Mutating an antibody against the repressor PerR

An arginine projects from a helix of PerR, the peroxide-responsive repressor from Eubacteriales, and both chains of our antibody Fv reach toward its long, positively charged side chain. All structures and binding effects here are computed, not measured, and may be mistaken.

Target: MNYSQQRNCIMNIVVSNPVHPTAEQVYDIARRSYPKISLGTVYRNLNQLAEHGILKKICSSYGSVRFDGRTDPHFHMICSCCEKVFDVELGEMMCLNDKIRTKYDFDVTEYEISIKGICSECRDKQGKSESA

Starting antibody: VH: EVQLQESGPSLVKPSQTLSLTCSVTGDSITSQEWSWIRKFPGNKLEYMGYIDIDGDTNYHPSLKSRISITRDTSKNQYYLQLNSVTTEDTATYYCASDAPYVWGAGTTVTVSS VL: DIVLTQSPATLSVTPGDSVSLSCRASQSVDKMLHWYQQKSHESPRLLIKYASTRLSGIPSRFSGSGSGTDFTLSINSVETEDFGMYFCQQEVTDPFTFGGGTKLEIK

The predicted pose of the binder on its target:
């Protein structure tokens, strides 16, 4: 992938931002440095970065696509109420690979896992407090 | 206000190179992305490629071996070269700004013996 | 490549009718879908960008909706100047692609 100042700016917005931004959120920040940049250009660069493994796309069944600067294996939980995305460390998924290989004689090459629930903030707003 | 105008030959023989120029006024050639799109007989549109503000290019995979998009900042122009044309390259060729929101008037190129 | 399928291919209407034009993508394009109008002997004109954002100067009778794979261009009370070709275009993945078009013609 050739160096591009514009693409590098877009990449750094994602990598330095822990909230897994949408293309629109990246665009709002990128236009401070590139006032004439279009959302289309931002989306194209984000997709190119994802295709080259520099970023990861986070797809949901009904939410906007988000981008993750972290490319090591991990998963996401999506709050069905507020749509915030949380990282999940899945060391326990290593056991699943071994179990599938043993039981089904099948080599796992990838997972597609969707974890949906209600985050603690949304649960507390609904009166589902964990107070003791 | 950005304006784009295509220029070049209207007739090209098979196996030759098609060369088109897009002249841009109202904006700098380095301030945004610039595209080439073509419309075939029968109303099919094909996005051929673009040149970005850093001068890097992106091409339709089917054209990648024979297309070149370049620019000249001193003339505020960008160019299309399409090598080894066939009658299937007969189309109206448009230059366009950014994704593309403003289109030139188009130039019809016929590839025929 | 992402295939955009527009339907119907031809839509015959009387001025004053309200119509909906469909664009379906072979895979999600999020909201990165644009609508163009092209009248005879003219270049395409962008009407709606990013699924639903109408460009300045485009009459309010035009509106867009949808995300993901299913998109609609609506024209409320078609006027005589609206007849022509309508194309959708995705801008999410290279190569960018266009739909085959819908011809809006007078009945």
């Amino acid at each position: 992938m050739n160096y591009s100042q514009q693409r590098n700016c877009i990449m750094n917005i994602v990598v330095s931002n822990p909230v897994h931004p949408t293309a629109e959120q990246v665009y709002d920040i990128a236009r401070r440095s590139y006032p004439k940049i279009s959302l289309g250009t931002v989306y194209r660069n984000l997709n190119q970065l994802a295709e080259h493994g520099i970023l990861k796309k986070i797809c949901s069944s009904y939410g906007s696509v988000r981008f993750d600067g972290r490319t090591d294996p991990h998963f996401h939980m999506i709050c069905s109420c507020c749509e915030k995305v949380f990282d999940v460390e899945l060391g326990e998924m290593m056991c699943l690979n071994d179990k599938i290989r043993t039981k089904y004689d099948f080599d796992v090459t990838e997972y597609e896992i969707s974890i949906k629930g209600i985050c603690s903030e949304c649960r507390d707003k609904q009166g589902k407090s964990e107070s003791a | 206000e950005v304006q784009l105008q295509e220029s070049g030959p209207s007739l090209v023989k098979p196996s030759q190179t098609l060369s088109l120029t897009c002249s841009v006024t109202g904006d700098s050639i380095t301030s945004q992305e610039w595209s080439w799109i073509r419309k075939f007989p029968g109303n099919k549109l094909e996005y051929m490629g673009y040149i970005d503000i850093d001068g890097d290019t992106n091409y339709h995979p089917s054209l990648k071996s024979r297309i070149s998009i370049t620019r000249d900042t001193s003339k505020n122009q960008y160019y299309l070269q399409l090598n080894s044309v066939t009658t299937e390259d007969t189309a109206t060729y448009y230059c366009a700004s950014d994704a593309p929101y403003v289109w030139g008037a188009g130039t019809t190129v016929t590839v025929s013996s | 490549d992402i295939v955009l399928t527009q339907s119907p291919a031809t839509l015959s209407v009387t001025p004053g009718d309200s119509v909906s034009l469909s664009c379906r993508a072979s895979q999600s394009v999020d909201k990165m879908l644009h609508w163009y109008q092209q009248k005879s002997h003219e270049s395409p004109r962008l009407l709606i960008k990013y699924a639903s954002t109408r460009l300045s100067g485009i009459p309010s009778r035009f509106s867009g909706s949808g995300s993901g794979t299913d998109f609609t261009l609506s024209i409320n009370s078609v006027e005589t100047e609206d007849f022509g070709m309508y194309f959708c275009q995705q801008e999410v993945t290279d190569p960018f692609t266009f739909g085959g078009g819908t011809k809006l013609e007078i009945k």

Numbering runs sequentially along each chain. Antibody residues are labelled heavy or light, and the rest are the target's. The arginine is R44, on the helix running from L39 to E51. The site also includes the loop from Y34 to S38 and the N-terminal stretch up to R7. Each candidate is built from the reference, the best design so far, initially the starting antibody.

We begin with heavy D to H at position 56 and light E to Y at position 91. This form is predicted to perform on a par with the reference. Light Y91 still rests on G40 but gives up the salt bridge to R44. New hydrogen bonds, from heavy H56 to the Y3 backbone and heavy Y50 to R44, may compensate. Neither mutation is kept.

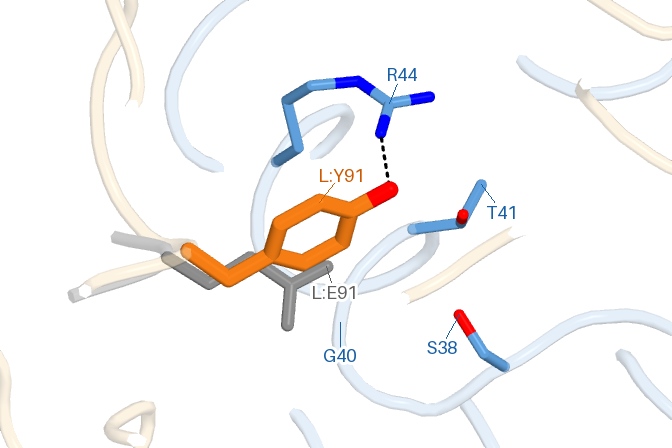
Light E to Y at position 91 beside G40 and R44, with the old side chain gray, the new orange and target residues blue. Throughout, dashed lines are the polar contacts of just the one model drawn; the text follows the consensus of the predictions, so the two can differ.

Next come heavy E to T at position 33 and light V to Y at position 92. Introduced together, they improve predicted binding and give a new reference. Heavy T33 surrenders the glutamate's bonds to T41 and R44, while light Y92, like valine, lies against Y43 and hydrogen-bonds to N47 through its backbone. The ring may cover Y43 better, but the contacts do not clearly explain the gain.

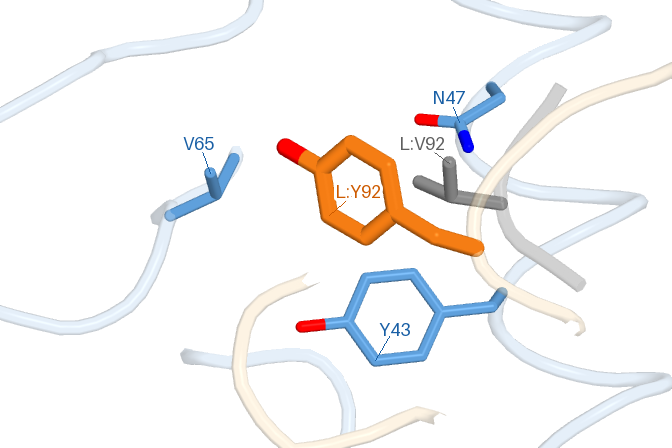
Light V to Y at position 92, beside Y43, N47 and V65.

With heavy I to F at position 53 and light Y to I at position 92, modelled binding worsens. No reliable pose emerges to inspect. Phenylalanine might crowd Q6 and Y34, where heavy I53 sits, or the light chain might miss its ring against Y43. The reference stands.

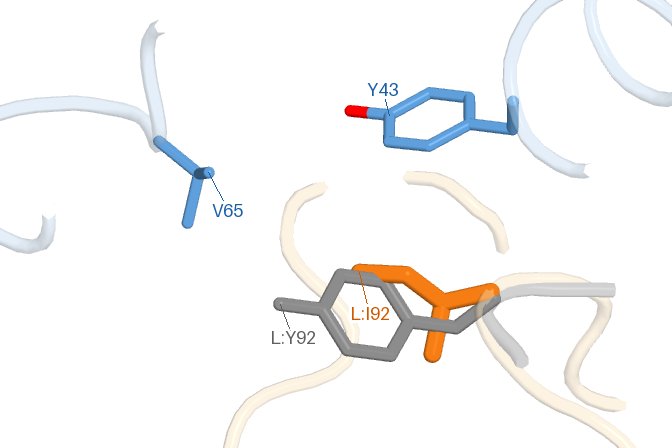
Light Y to I at position 92, beside Y43 and V65.

For heavy Y to F at position 50 and light Y to L at position 50, calculations indicate that complex formation is disfavored, and both are dropped. The pose is uncertain. In the reference, heavy Y50 hydrogen-bonds to Q48 and light Y50 to the backbone of L39 and G40, which neither new side chain can do.

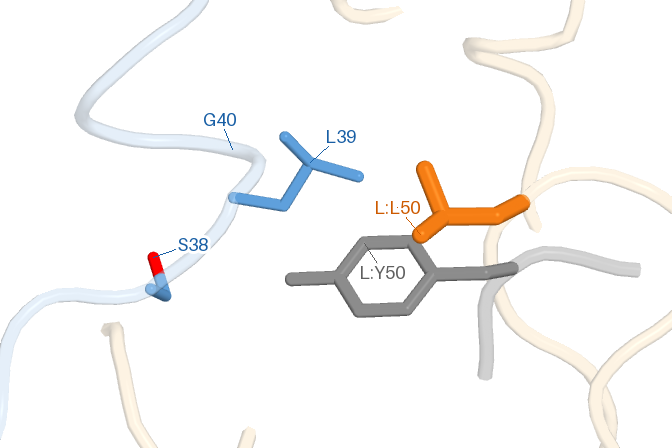
Light Y to L at position 50, beside S38, L39 and G40.

Take heavy N to Q at position 58 and light E to W at position 91. I read the prediction as a loss for binding, so the reference stays. Heavy 58 only brushes Q48 either way. The likelier cause is light W91, which trades packing on G40 and the R44 salt bridge for glancing contacts.

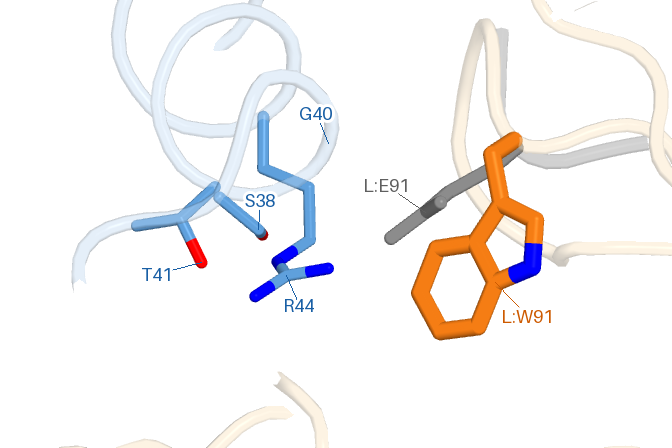
Light E to W at position 91, beside G40, T41 and R44.

After heavy D to E at position 54 and heavy Y to L at position 101, the computed interaction is essentially undisturbed. Heavy E54 preserves the hydrogen bonds to S4 and the backbone of Q5 and Q6, and heavy Y101 has only faint contact with S38 and G40 to lose. Neither is adopted.

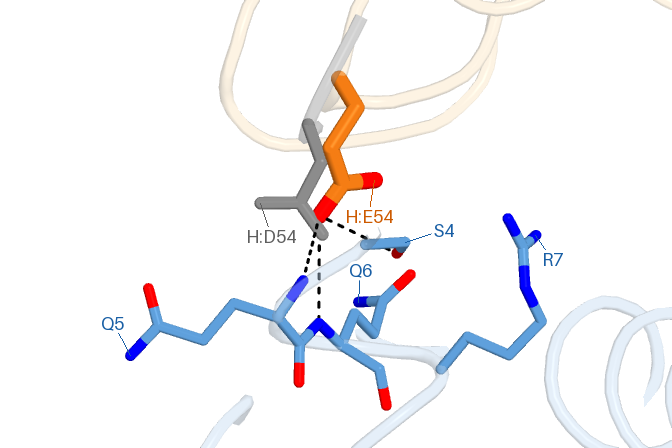
Heavy D to E at position 54, beside S4, Q5 and Q6.

Another candidate has heavy D to N at position 54 and light D to G at position 94. It is predicted to perform worse than the reference and is set aside. Heavy N54 holds S4 but releases the backbone of Q5 and Q6. Backbone NH groups exposed at the start of a helix often welcome a carboxylate, so an amide may be a poor substitute. Light G94 also loses marginal contact with R44 and Q48 and may loosen its loop.

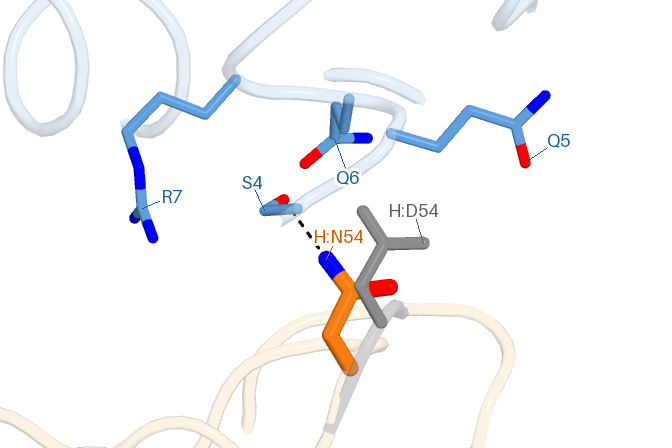
Heavy D to N at position 54, beside S4, Q5 and Q6.

When introduced, heavy A to N at position 99 and light F to I at position 96 improve computed binding, and both enter the reference. Where alanine merely touches K36, heavy N99 hydrogen-bonds to its backbone. Light I96 stays against R44, and light Y92 and T93 settle onto N47. These gains seem to outweigh losing a salt bridge from heavy D98 to R44 and the hydrogen bonds of light Y50.

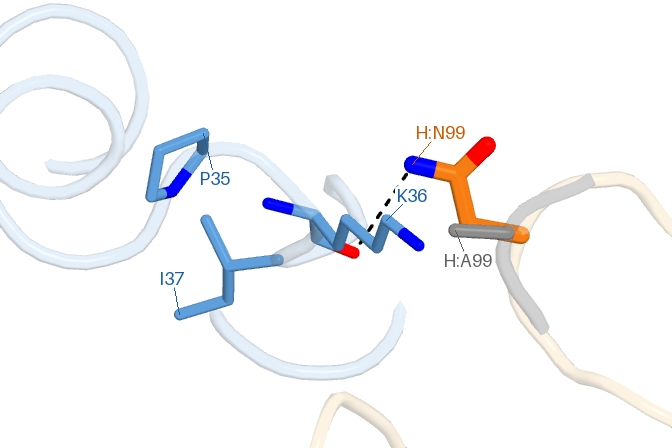
Heavy A to N at position 99, beside P35, K36 and I37.

With light M to L at position 32 and light D to Q at position 94, predicted binding worsens sharply. Branched leucine keeps Y43 but misses L39, which the longer methionine reaches. In this reference light D94 pairs with R44 and hydrogen-bonds to Q48, and glutamine does neither. Either loss could matter, and both mutations are discarded.

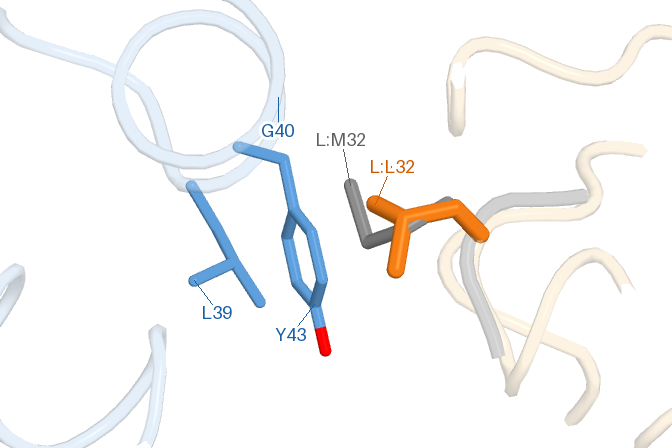
Light M to L at position 32, beside L39, G40 and Y43.

For heavy I to V at position 53 and light E to D at position 91, calculations indicate that complex formation is favored, making this the reference. Heavy V53 still nestles against Q6 and Y34. Light D91 leaves G40, keeps the R44 salt bridge and adds a hydrogen bond from its own backbone to R44. The shorter acid may seat the arginine better, though valine could contribute too.

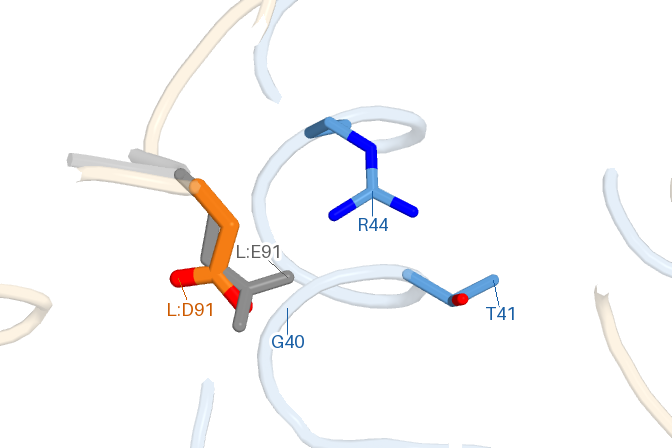
Light E to D at position 91, beside G40, T41 and R44.

Consider heavy D to L at position 54 and light D to R at position 91. As I see it, the model shows a large loss for binding, and the reference stays. There is no dependable pose, but leucine's side chain cannot hydrogen-bond around S4, and light R91 would put a positive charge beside R44.

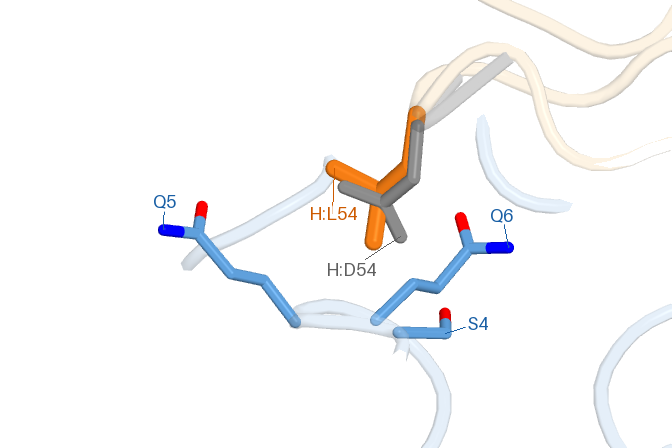
Heavy D to L at position 54, laid onto the reference pose beside S4, Q5 and Q6.

With heavy D to A at position 27 and heavy D to N at position 98, the predicted interaction is badly undermined, and neither is kept. The antibody cannot be placed with confidence. Alanine removes the salt bridge to K36, and asparagine may weaken the hydrogen bonds that heavy D98 makes to S38 and T41.

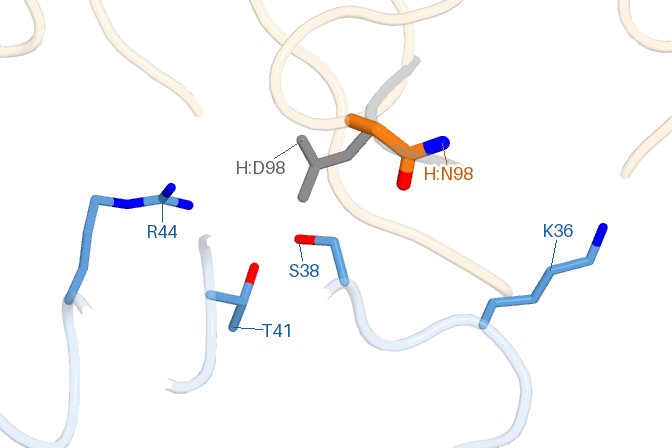
Heavy D to N at position 98, laid onto the reference pose beside S38, T41 and R44.

A candidate with heavy D to N at position 27 and heavy N to D at position 58 is expected to perform about as well as the reference, which remains. The K36 salt bridge and a faint Q48 contact disappear, while heavy N99 gains contact with I37 and S38. That bridge thus looks dispensable, which casts suspicion on heavy 98 in the previous candidate.

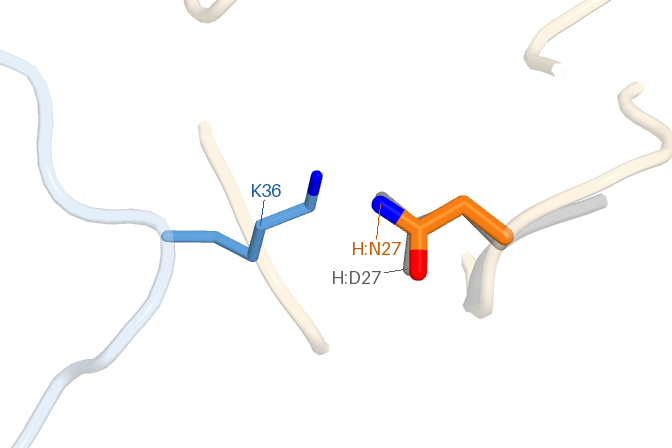
Heavy D to N at position 27, beside K36.

Introducing heavy D to E at position 56 and light D to N at position 94 has no clear effect on modelled binding, and neither is retained. Either acid at heavy 56 pairs with R7. Light N94 loses its salt bridge yet stays against R44, perhaps tolerably because light D91 still supplies a countercharge.

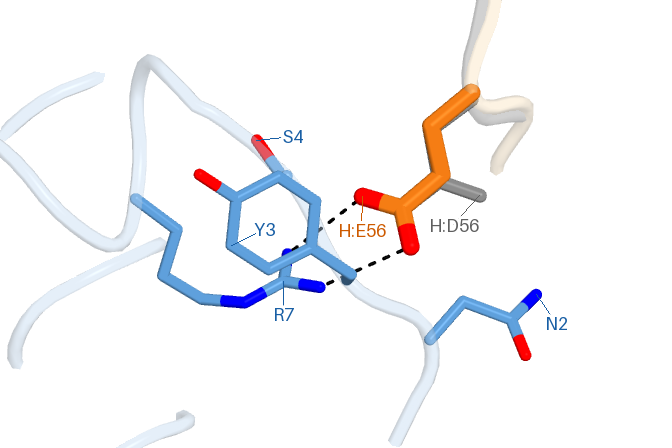
Heavy D to E at position 56, beside N2, S4 and R7.

With heavy D to L at position 52 and heavy N to W at position 99, computed binding worsens, leaving the reference unchanged. Heavy 52 stays at the fringe near S4 and Q6. Heavy W99 leans on K36 without asparagine's hydrogen bond to its backbone, a plausible cost, although heavy D54 also loses its packing against Q5.

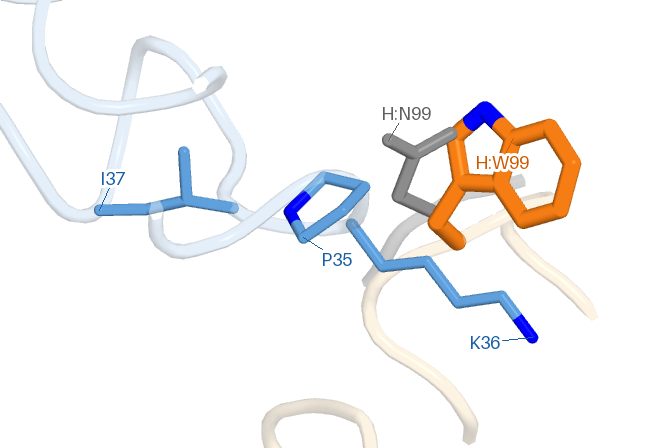
Heavy N to W at position 99, beside P35, K36 and I37.

For heavy Q to D at position 32 and heavy D to Y at position 54, calculations indicate a roughly neutral effect on complex formation, so neither is carried forward. Heavy D32 sits more firmly against K36. Heavy Y54 exchanges aspartate's hydrogen bonds for packing across Q5, Q6 and Y34 and a hydrogen bond to Y34, while heavy D56 moves from R7 to the Q5 backbone. The new contacts apparently balance the old.

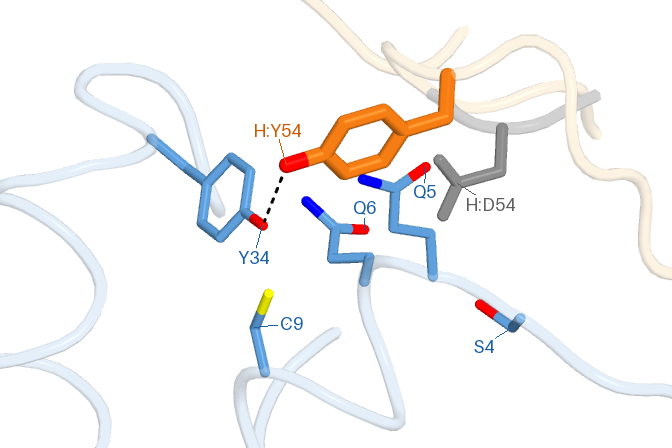
Heavy D to Y at position 54, beside Q5, Q6 and Y34.

Now take heavy N to L at position 58 and heavy D to L at position 98. I read this prediction as a severe loss for binding, and the reference stands. No trustworthy pose is found. Since heavy 58 hardly meets the target, the likelier cause is a hydrophobic side chain at heavy 98 facing the polar S38 and T41.

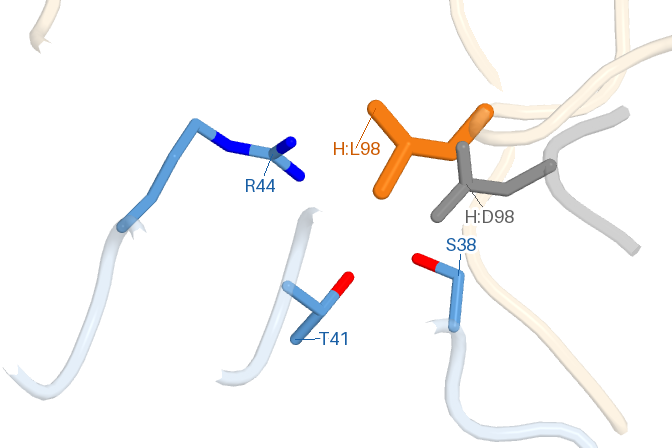
Heavy D to L at position 98, laid onto the reference pose beside S38, T41 and R44.

The best design overall carries heavy T33, V53 and N99 with light D91, Y92 and I96. It is predicted to bind far better than the starting antibody, with moderate confidence in the modelled interface.

Final antibody: VH: EVQLQESGPSLVKPSQTLSLTCSVTGDSITSQTWSWIRKFPGNKLEYMGYIDVDGDTNYHPSLKSRISITRDTSKNQYYLQLNSVTTEDTATYYCASDNPYVWGAGTTVTVSS VL: DIVLTQSPATLSVTPGDSVSLSCRASQSVDKMLHWYQQKSHESPRLLIKYASTRLSGIPSRFSGSGSGTDFTLSINSVETEDFGMYFCQQDYTDPITFGGGTKLEIK

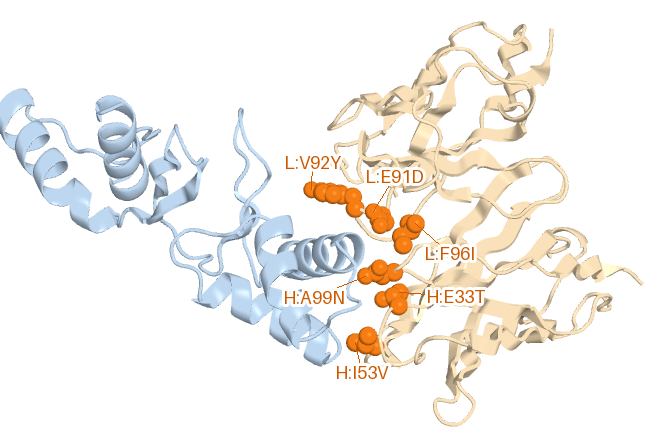
The final complex, with the target pale blue, the antibody pale orange and the mutated side chains as orange spheres.

Because the mutations come in pairs, what this target wants at any one position is an inference. Around R44, the predictions favor a short acid at light 91, with packing from heavy Y50, light I96 and an aspartate or asparagine at light 94. Along the same helix they favor tyrosine at light 92, which ends up contacting Y43, N47 and K57, and methionine at light 32 with tyrosine at light 50 over L39.

At the target's loop, they favor aspartate at heavy 98 for S38 and T41, and asparagine at heavy 99 for the K36 backbone. Near the N-terminus, they favor a small hydrophobic residue at heavy 53 and an acid at heavy 54, where tyrosine is tolerated through different contacts. The salt bridges from heavy 27, heavy 33 and light 94 appear optional. The predictions argue against a positive charge or tryptophan at light 91, leucine or asparagine at heavy 54, a bulky ring at heavy 53 or 99, and removing the acid at heavy 98.